Engineer: How does a helical binder grip a surface that mixes exposed strand backbone with aromatic, aliphatic and polar side chains? That is the problem on this DUF504 domain-containing protein from Flavobacteriales.

The target sequence: MDKLATPVLISKESVAGLRFPAEAISRSREEQKILMDKLKDATTLGNIEHNKCRIIFSDDEGLKMVETTIWATGEKNIVLKHGMTIPIHRIVDVNIYAG

The starting minibinder, 78 residues long: SLKKRLVELFNERADSIKELVDESEKKAGTEEGKRLYEAYKAALEAMKEAKPSFESYVDALEDEGELKRLVKFMEAND

Modelled complex:
Amino acid sequence: MDKLATPVLISKESVAGLRFPAEAISRSREEQKILMDKLKDATTLGNIEHNKCRIIFSDDEGLKMVETTIWATGEKNIVLKHGMTIPIHRIVDVNIYAG
Amino acid sequence: SLKKRLVELFNERADSIKELVDESEKKAGTEEGKRLYEAYKAALEAMKEAKPSFESYVDALEDEGELKRLVKFMEAND
């Protein structure tokens, strides 16, 4: 992970056109559990508080960020509005954004 | 009730994704069409996986104000 890279903020409507490498972002089992717990919290708590989530991920072009809500968190994918998805193996981090 | 409305909104979201699965299946003969079809199928599966947890969470909400806010949020198409 390039620590100096700033994620490129994109609109949530642009997510449908992105391409994602099959290669998983390297993380330990502990880091994976933390990420999944954060995704579940962002899906439930964020929706109730009317807060968007900040999702940082890496597609085939590099590090990107989208600020939106998560409709659902599955085992391998998160679902955004209208069926747009981000594969969890490409997600770097997620945070509740209190605008 | 507000809880019933929330479950209806979740189901409407899942139904809209099911329509995308069906529509994209018709176009799966191209590389891009197949990619979209697989993505929408994955989205629908994630919605199905999340439904029991969503229902439990909504059922446990006690604050009517929070229920109203969540309904308004889900209806806002964001």
């Amino acid at each position: 992970m390039d620590k100096l890279a700033t994620p490129v903020l994109i609109s949530k409507e642009s997510v449908a056109g992105l391409r994602f490498p099959a290669e998983a972002i390297s993380r330990s089992r502990e880091e994976q559990k933390i990420l999944m717990d954060k995704l579940k919290d962002a899906t439930t708590l964020g929706n109730i508080e009317h807060n968007k989530c900040r999702i940082i991920f890496s597609d085939d072009e590099g590090l990107k960020m989208v600020e939106t809500t998560i409709w659902a968190t599955g085992e391998k994918n998160i679902v955004l509005k209208h069926g747009m998805t981000i594969p969890i193996h490409r997600i770097v981090d997620v945070n509740i954004y209190a605008g | 009730s507000l809880k019933k409305r929330l479950v209806e909104l979740f189901n409407e979201r899942a139904d809209s994704i099911k329509e995308l699965v069906d529509e994209s299946e018709k176009k799966a003969g191209t590389e891009e069409g197949k990619r979209l079809y697989e993505a929408y199928k994955a989205a629908l599966e994630a919605m199905k996986e999340a439904k029991p947890s969503f229902e439990s969470y909504v059922d446990a909400l006690e604050d009517e104000g929070e229920l109203k806010r969540l309904v308004k949020f889900m209806e806002a198409n964001d």

Analyst: All the structures and binding outcomes here are computed, and none has been measured. In the starting model, binder helix 1 lies against target Trp71, helix 2 covers target Val79 and Gly83, and helix 3 meets target Asn47, Ile48 and His50.

Engineer: Each step changes the best design so far. After Ser16Leu/Ala50Thr/Glu66Ile, does binding go down?

Analyst: Yes, predicted binding falls sharply. Beforehand, binder Ser16 grazes target Trp71, Ala50 grazes target Ala72 and Thr73, and Glu66 rests on target Ile48. The variant has no reliable bound arrangement, and none of the three changes can be singled out.

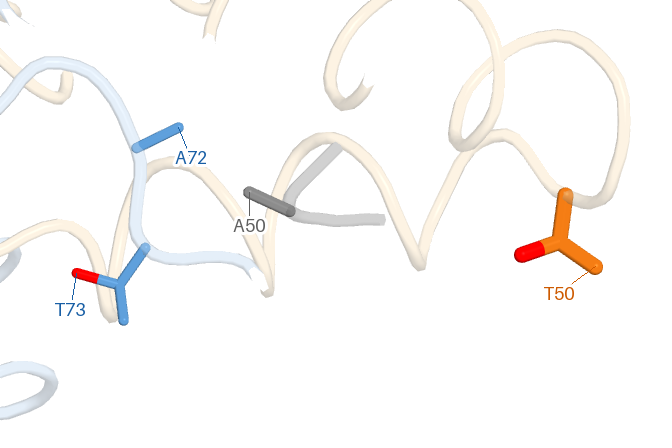
Ala50Thr near target Ala72 and Thr73, overlaid on the earlier pose, with the old side chain gray, the new one orange and target residues blue. Throughout, dashed lines are the polar contacts of just the one model drawn; a bond that most other predictions lack is treated as absent in the text.

Engineer: Would you keep Ala46Leu or drop it?

Analyst: Drop it; modelled binding suffers badly. Binder Ala46, on helix 2, lightly touches target Ala72, Gly74, Asn77 and Val79. With leucine the binder cannot be placed confidently, which suggests too little room for a larger side chain.

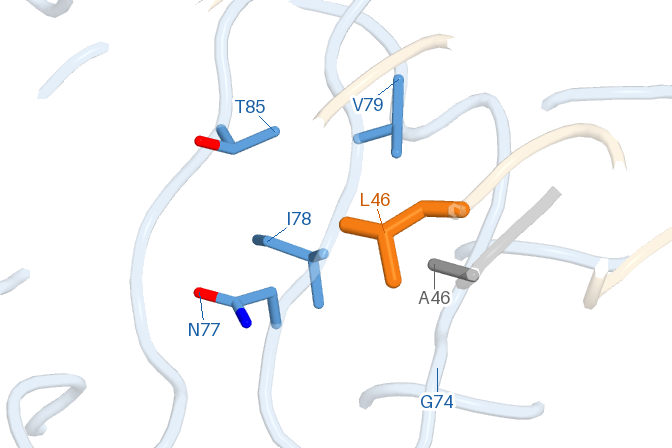
Ala46Leu among target Gly74, Asn77, Ile78, Val79 and Thr85.

Engineer: Does Arg13Ser/Leu20Ser/Glu49Asn leave binding intact?

Analyst: No, it severely impairs predicted binding. Originally, binder Arg13 lies on target Trp71, Leu20 brushes target His82, and Glu49 hydrogen-bonds to the backbone of target Glu75 despite their like charges. No dependable complex emerges afterward. Uncovering the tryptophan could matter, but this step doesn't isolate that.

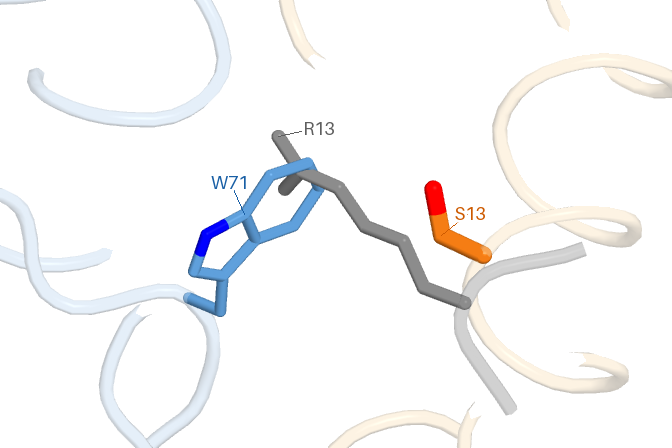
Arg13Ser beside target Trp71.

Engineer: Any binding benefit from Arg69Asn?

Analyst: None. It's a major predicted liability. Binder Arg69, on helix 3, makes a backbone hydrogen bond with target His50. Asparagine has the same backbone, yet the variant finds no convincing placement, so that bond alone doesn't explain the loss.

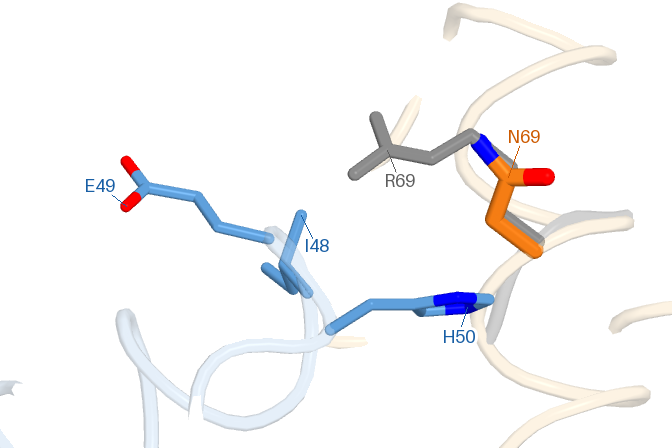
Arg69Asn overlaid on the earlier pose, near target Ile48, Glu49 and His50.

Engineer: After Arg69Ser, does binding go down?

Analyst: Yes, steeply in the prediction, again without a trustworthy complex. Two short, neutral replacements fare alike, so I infer that arginine's length, charge or helix-forming tendency matters near target His50. The starting sequence remains the best design so far.

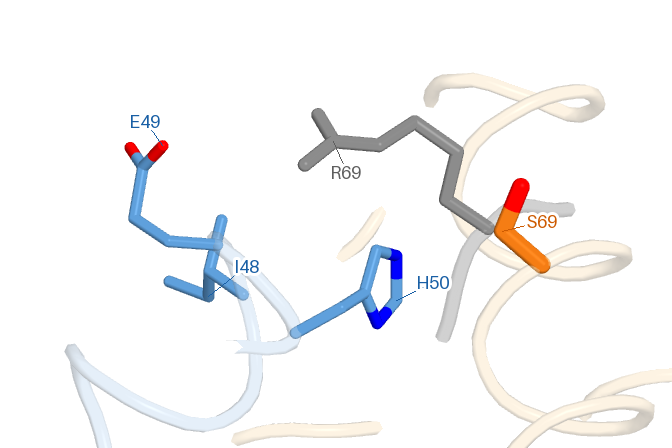
Arg69Ser near target Ile48, Glu49 and His50.

Engineer: Would you keep Tyr40Leu or drop it?

Analyst: Keep it; predicted binding improves greatly, making this the best design so far. Either side chain, on helix 2, sits against target Gly83, where the absence of a side chain exposes the strand. Elsewhere, binder Arg69 gains a salt bridge to target Glu49, and binder Asn77 settles against target Trp71. The smaller leucine may let this particular design seat differently.

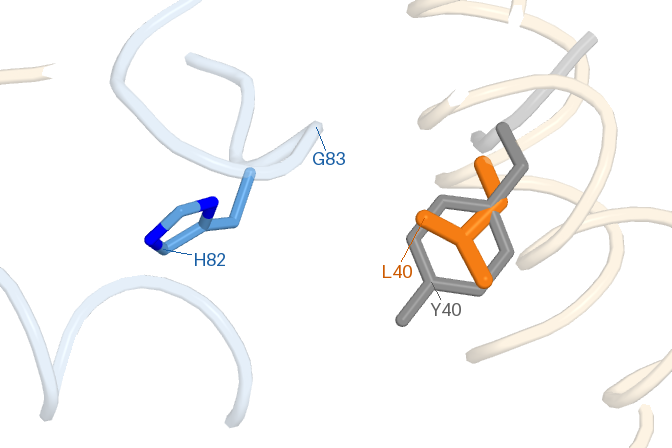
Tyr40Leu beside target His82 and Gly83.

Engineer: With Leu40 carried forward, does Arg13Met leave binding intact?

Analyst: No, computed binding is much weaker. Methionine still reaches target Trp71 from helix 1, but binder Ile17 leaves that ring, Leu40 leaves target Gly83, and Leu61 leaves target Ile48. Binder Phe73 does gain contact with the tryptophan. Arginine may offer a cation-pi attraction to the ring that neutral methionine cannot.

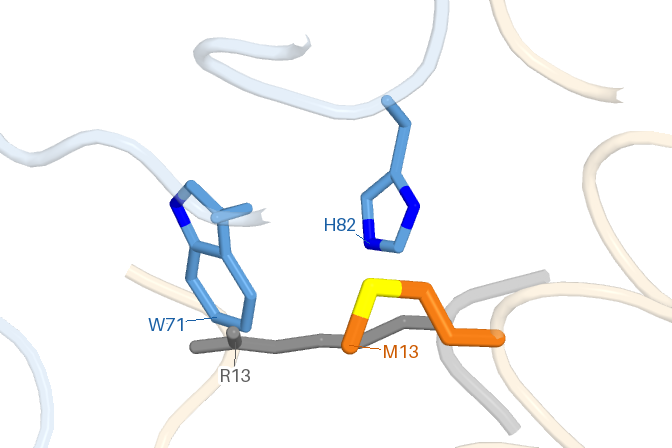
Arg13Met beside target Trp71 and His82.

Engineer: Any binding benefit from Arg35Val/Leu40Met/Phe73Ala?

Analyst: None; the expected cost is large. Binder Arg35 lies against target Arg19, and valine removes that charge repulsion along with most of the contact. Met40 only skims target Gly83. Ala73 makes a backbone hydrogen bond with target His50, but gives up phenylalanine's spread over target Asn47, His50 and Thr69. Binder Ala43, Leu61 and Glu66 lose contacts too, so thinner packing overall is a plausible cause.

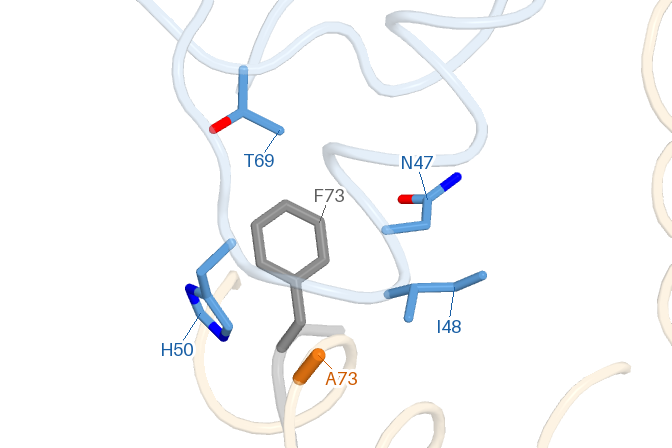
Phe73Ala near target Asn47, Ile48, His50 and Thr69.

Engineer: After Ala39Asn, does binding go down?

Analyst: No, predicted binding goes up instead, and Asn39 joins Leu40 in the best design so far. Both alanine and asparagine at this helix 2 position hardly reach target Gly83 and Thr85, so local contacts don't explain it. Farther away, binder Lys72 meets target His50 and Asp78 forms a salt bridge with target Lys12, while Arg69 loses its bridge to target Glu49.

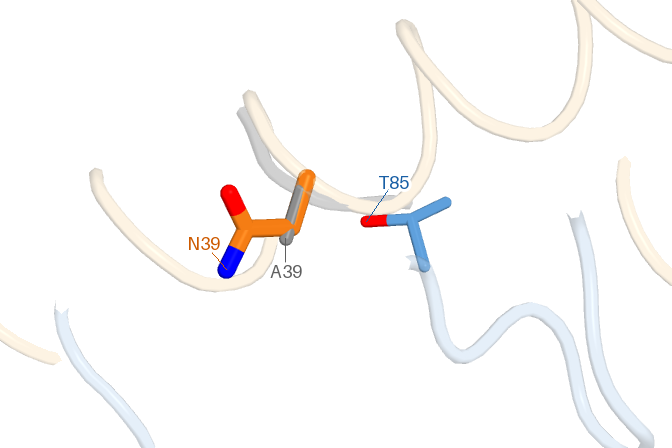
Ala39Asn beside target Thr85.

Engineer: Now that Asn39 is present, would you keep Arg13Met or drop it?

Analyst: Drop it; modelled binding again suffers heavily. Methionine stays on target Trp71, but binder Ile17 comes off the ring once more, and the new Lys72 and Asp78 contacts disappear. Merely touching the tryptophan seems insufficient.

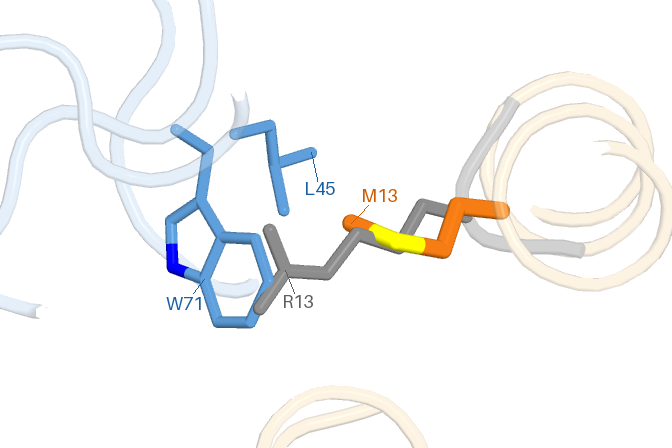
Arg13Met near target Leu45 and Trp71.

Engineer: Does Leu40Tyr leave binding intact?

Analyst: Yes, predicted binding is essentially untouched, so Leu40 stays. Tyrosine covers target Met84 as well as Gly83, and binder Asn39 now touches that methionine and hydrogen-bonds to the backbone of target Gly83 and Thr85. In exchange, binder Arg35 loses its hydrogen bond to target Leu18, and binder Ala43 and Lys72 lose packing. Leucine's earlier advantage apparently depends on its neighbor, since it vanishes with Asn39.

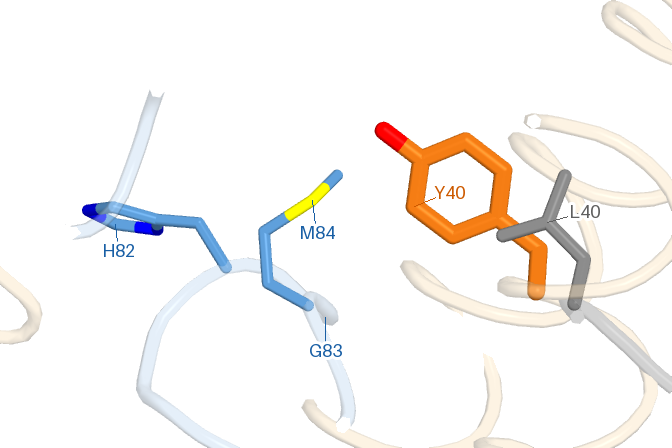
Leu40Tyr beside target His82, Gly83 and Met84.

Engineer: Any binding benefit from Tyr57Leu/Phe73Tyr/Asp78Asn?

Analyst: None. It's a serious liability in the model. On helix 2, Leu57 keeps tyrosine's contact with target Thr44 but loses target Ile48. Binder Tyr73 adds hydrogen bonds to target Asn47 and Thr69. At the binder's tail, Asn78 gives up the salt bridge to target Lys12 and a backbone hydrogen bond with target Thr69. The added bonds don't rescue the combination, though the blame can't be apportioned.

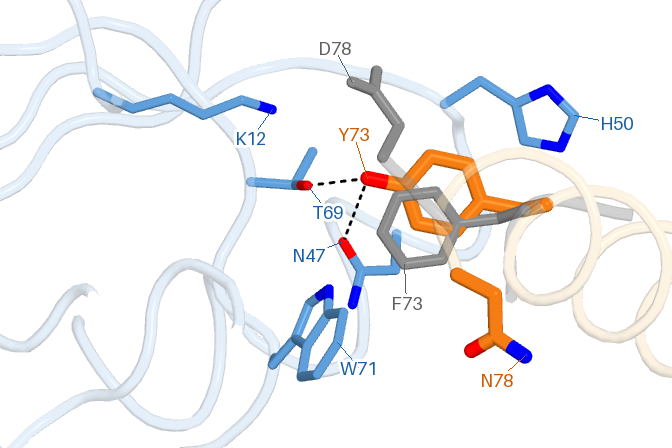
Phe73Tyr/Asp78Asn with target Lys12, Asn47, His50, Thr69 and Trp71.

Engineer: After Arg13Leu, does binding go down?

Analyst: Yes, computed binding drops a long way. Leucine touches target Trp71, but as with methionine, binder Ile17 loses the ring. Binder Lys72 also leaves target His50, and Phe73 leaves target Asn47. This strengthens the inference that the position needs arginine's long, charged side chain.

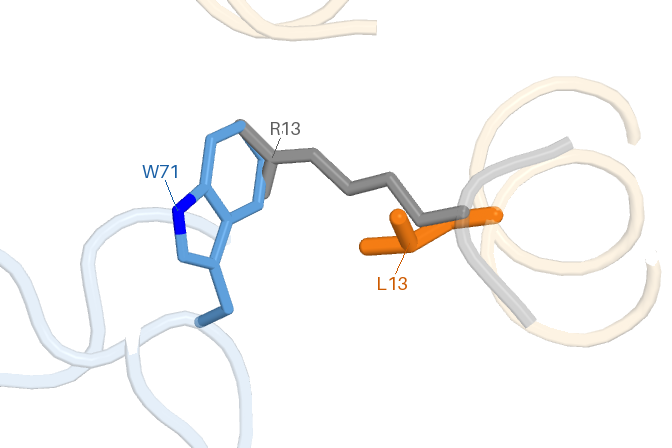
Arg13Leu beside target Trp71.

Engineer: Would you keep Leu70Gln or drop it?

Analyst: Drop it; predicted binding suffers. Binder Leu70, on helix 3, nestles against Asn47 and Ile48 of a target helix, whereas glutamine only grazes that asparagine. The binder also loses its Arg69 and Lys72 contacts with target His50 and its salt bridge to target Lys12. A polar amide is probably a poor partner for the isoleucine.

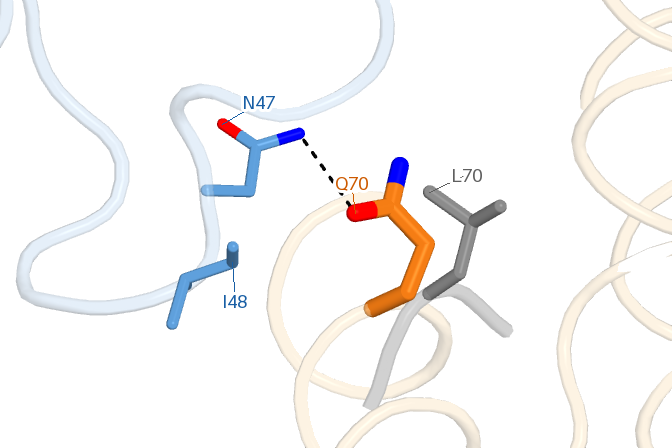
Leu70Gln beside target Asn47 and Ile48.

Engineer: Does Met47Gly/Asn77Trp/Asp78Tyr leave binding intact?

Analyst: No, it greatly impairs expected binding, and no credible complex remains. Beforehand, binder Met47 covers target Val79, binder Asn77 touches target Trp71, and Asp78 pairs with target Lys12. Glycine removes packing and can loosen a helix, while two aromatics add bulk and remove a charge. Any of these could contribute.

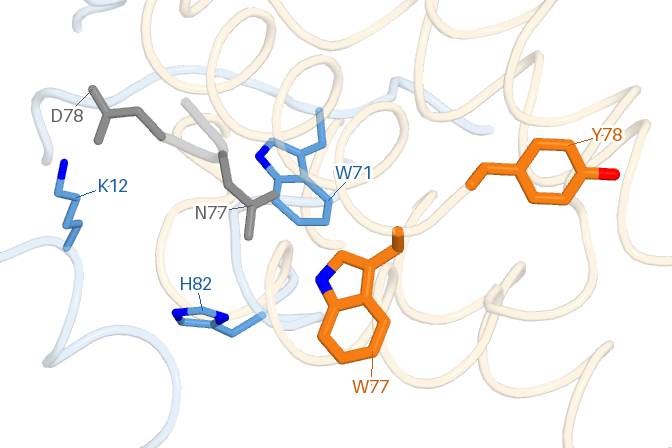
Asn77Trp/Asp78Tyr overlaid on the earlier pose, near target Lys12, Trp71 and His82.

Engineer: Any binding benefit from Leu40Tyr/Tyr57Phe/Asp78Asn?

Analyst: Yes, a predicted benefit, and all three changes are kept. Binder Phe57, without the hydroxyl, holds target Thr44 and Ile48 and adds target Leu45. Tyr40 again reaches target Met84, with Asn39 bonding to that strand's backbone. Asn78 forfeits the bridge to target Lys12, and binder Arg35 loses its hold on target Leu18 and Arg19. Leu40Tyr alone is about neutral, so a nonpolar ring on a largely nonpolar patch is an appealing explanation, but no variant isolates it.

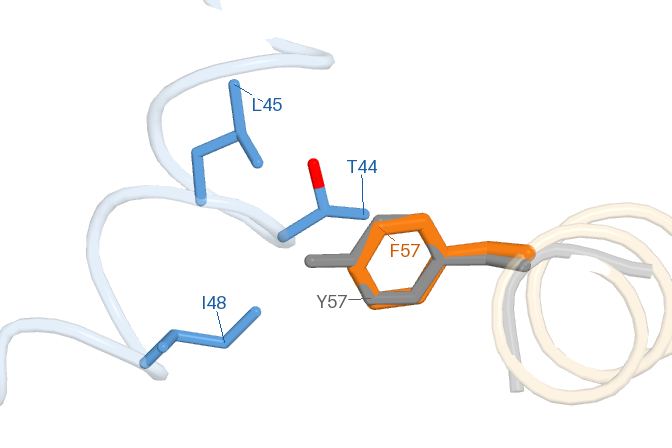
Tyr57Phe beside target Thr44, Leu45 and Ile48.

Engineer: Which design comes out best overall?

Analyst: The one differing from the start by Ala39Asn/Tyr57Phe/Asp78Asn, with position 40 back at tyrosine. Its predicted binding is far better than the start's, and its interface is modelled with confidence.

Its sequence: SLKKRLVELFNERADSIKELVDESEKKAGTEEGKRLYENYKAALEAMKEAKPSFESFVDALEDEGELKRLVKFMEANN

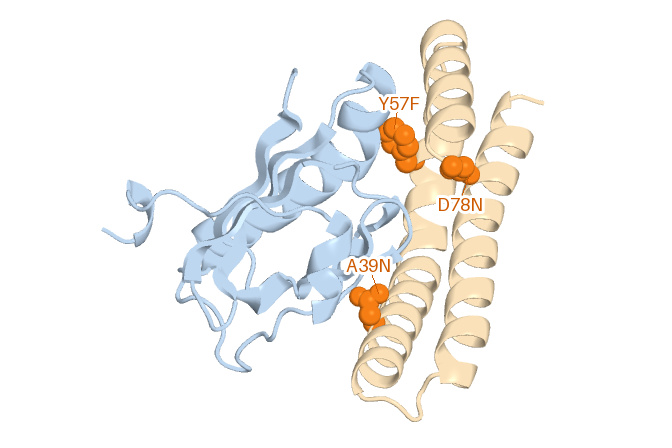
The whole final complex, with the target pale blue, the binder pale orange and the side chains of Ala39Asn/Tyr57Phe/Asp78Asn as orange spheres.

Engineer: So what does this target want from a binder?

Analyst: On the target's strands, the predictions favor binder Arg13 and Ile17 against target Trp71, and nonpolar Ala43 and Met47 over target Val79. They favor an amide at binder position 39, which bonds to the backbone of target Gly83 and Thr85 when Tyr40 is alongside. With that asparagine present, leucine and tyrosine at 40 do about equally well.

Around target Ile48 and His50, they favor hydrophobic binder side chains at Phe57, Leu70 and Phe73, together with Arg69. The salt bridge to target Lys12 appears dispensable, at least in the final combination.

They argue against swapping binder Arg13 for methionine or leucine, shortening Arg69 to a neutral polar residue, enlarging Ala46 to leucine, or putting glutamine at 70. Trimming binder positions 47, 57 or 73 also looks risky, although that evidence comes only from combined changes.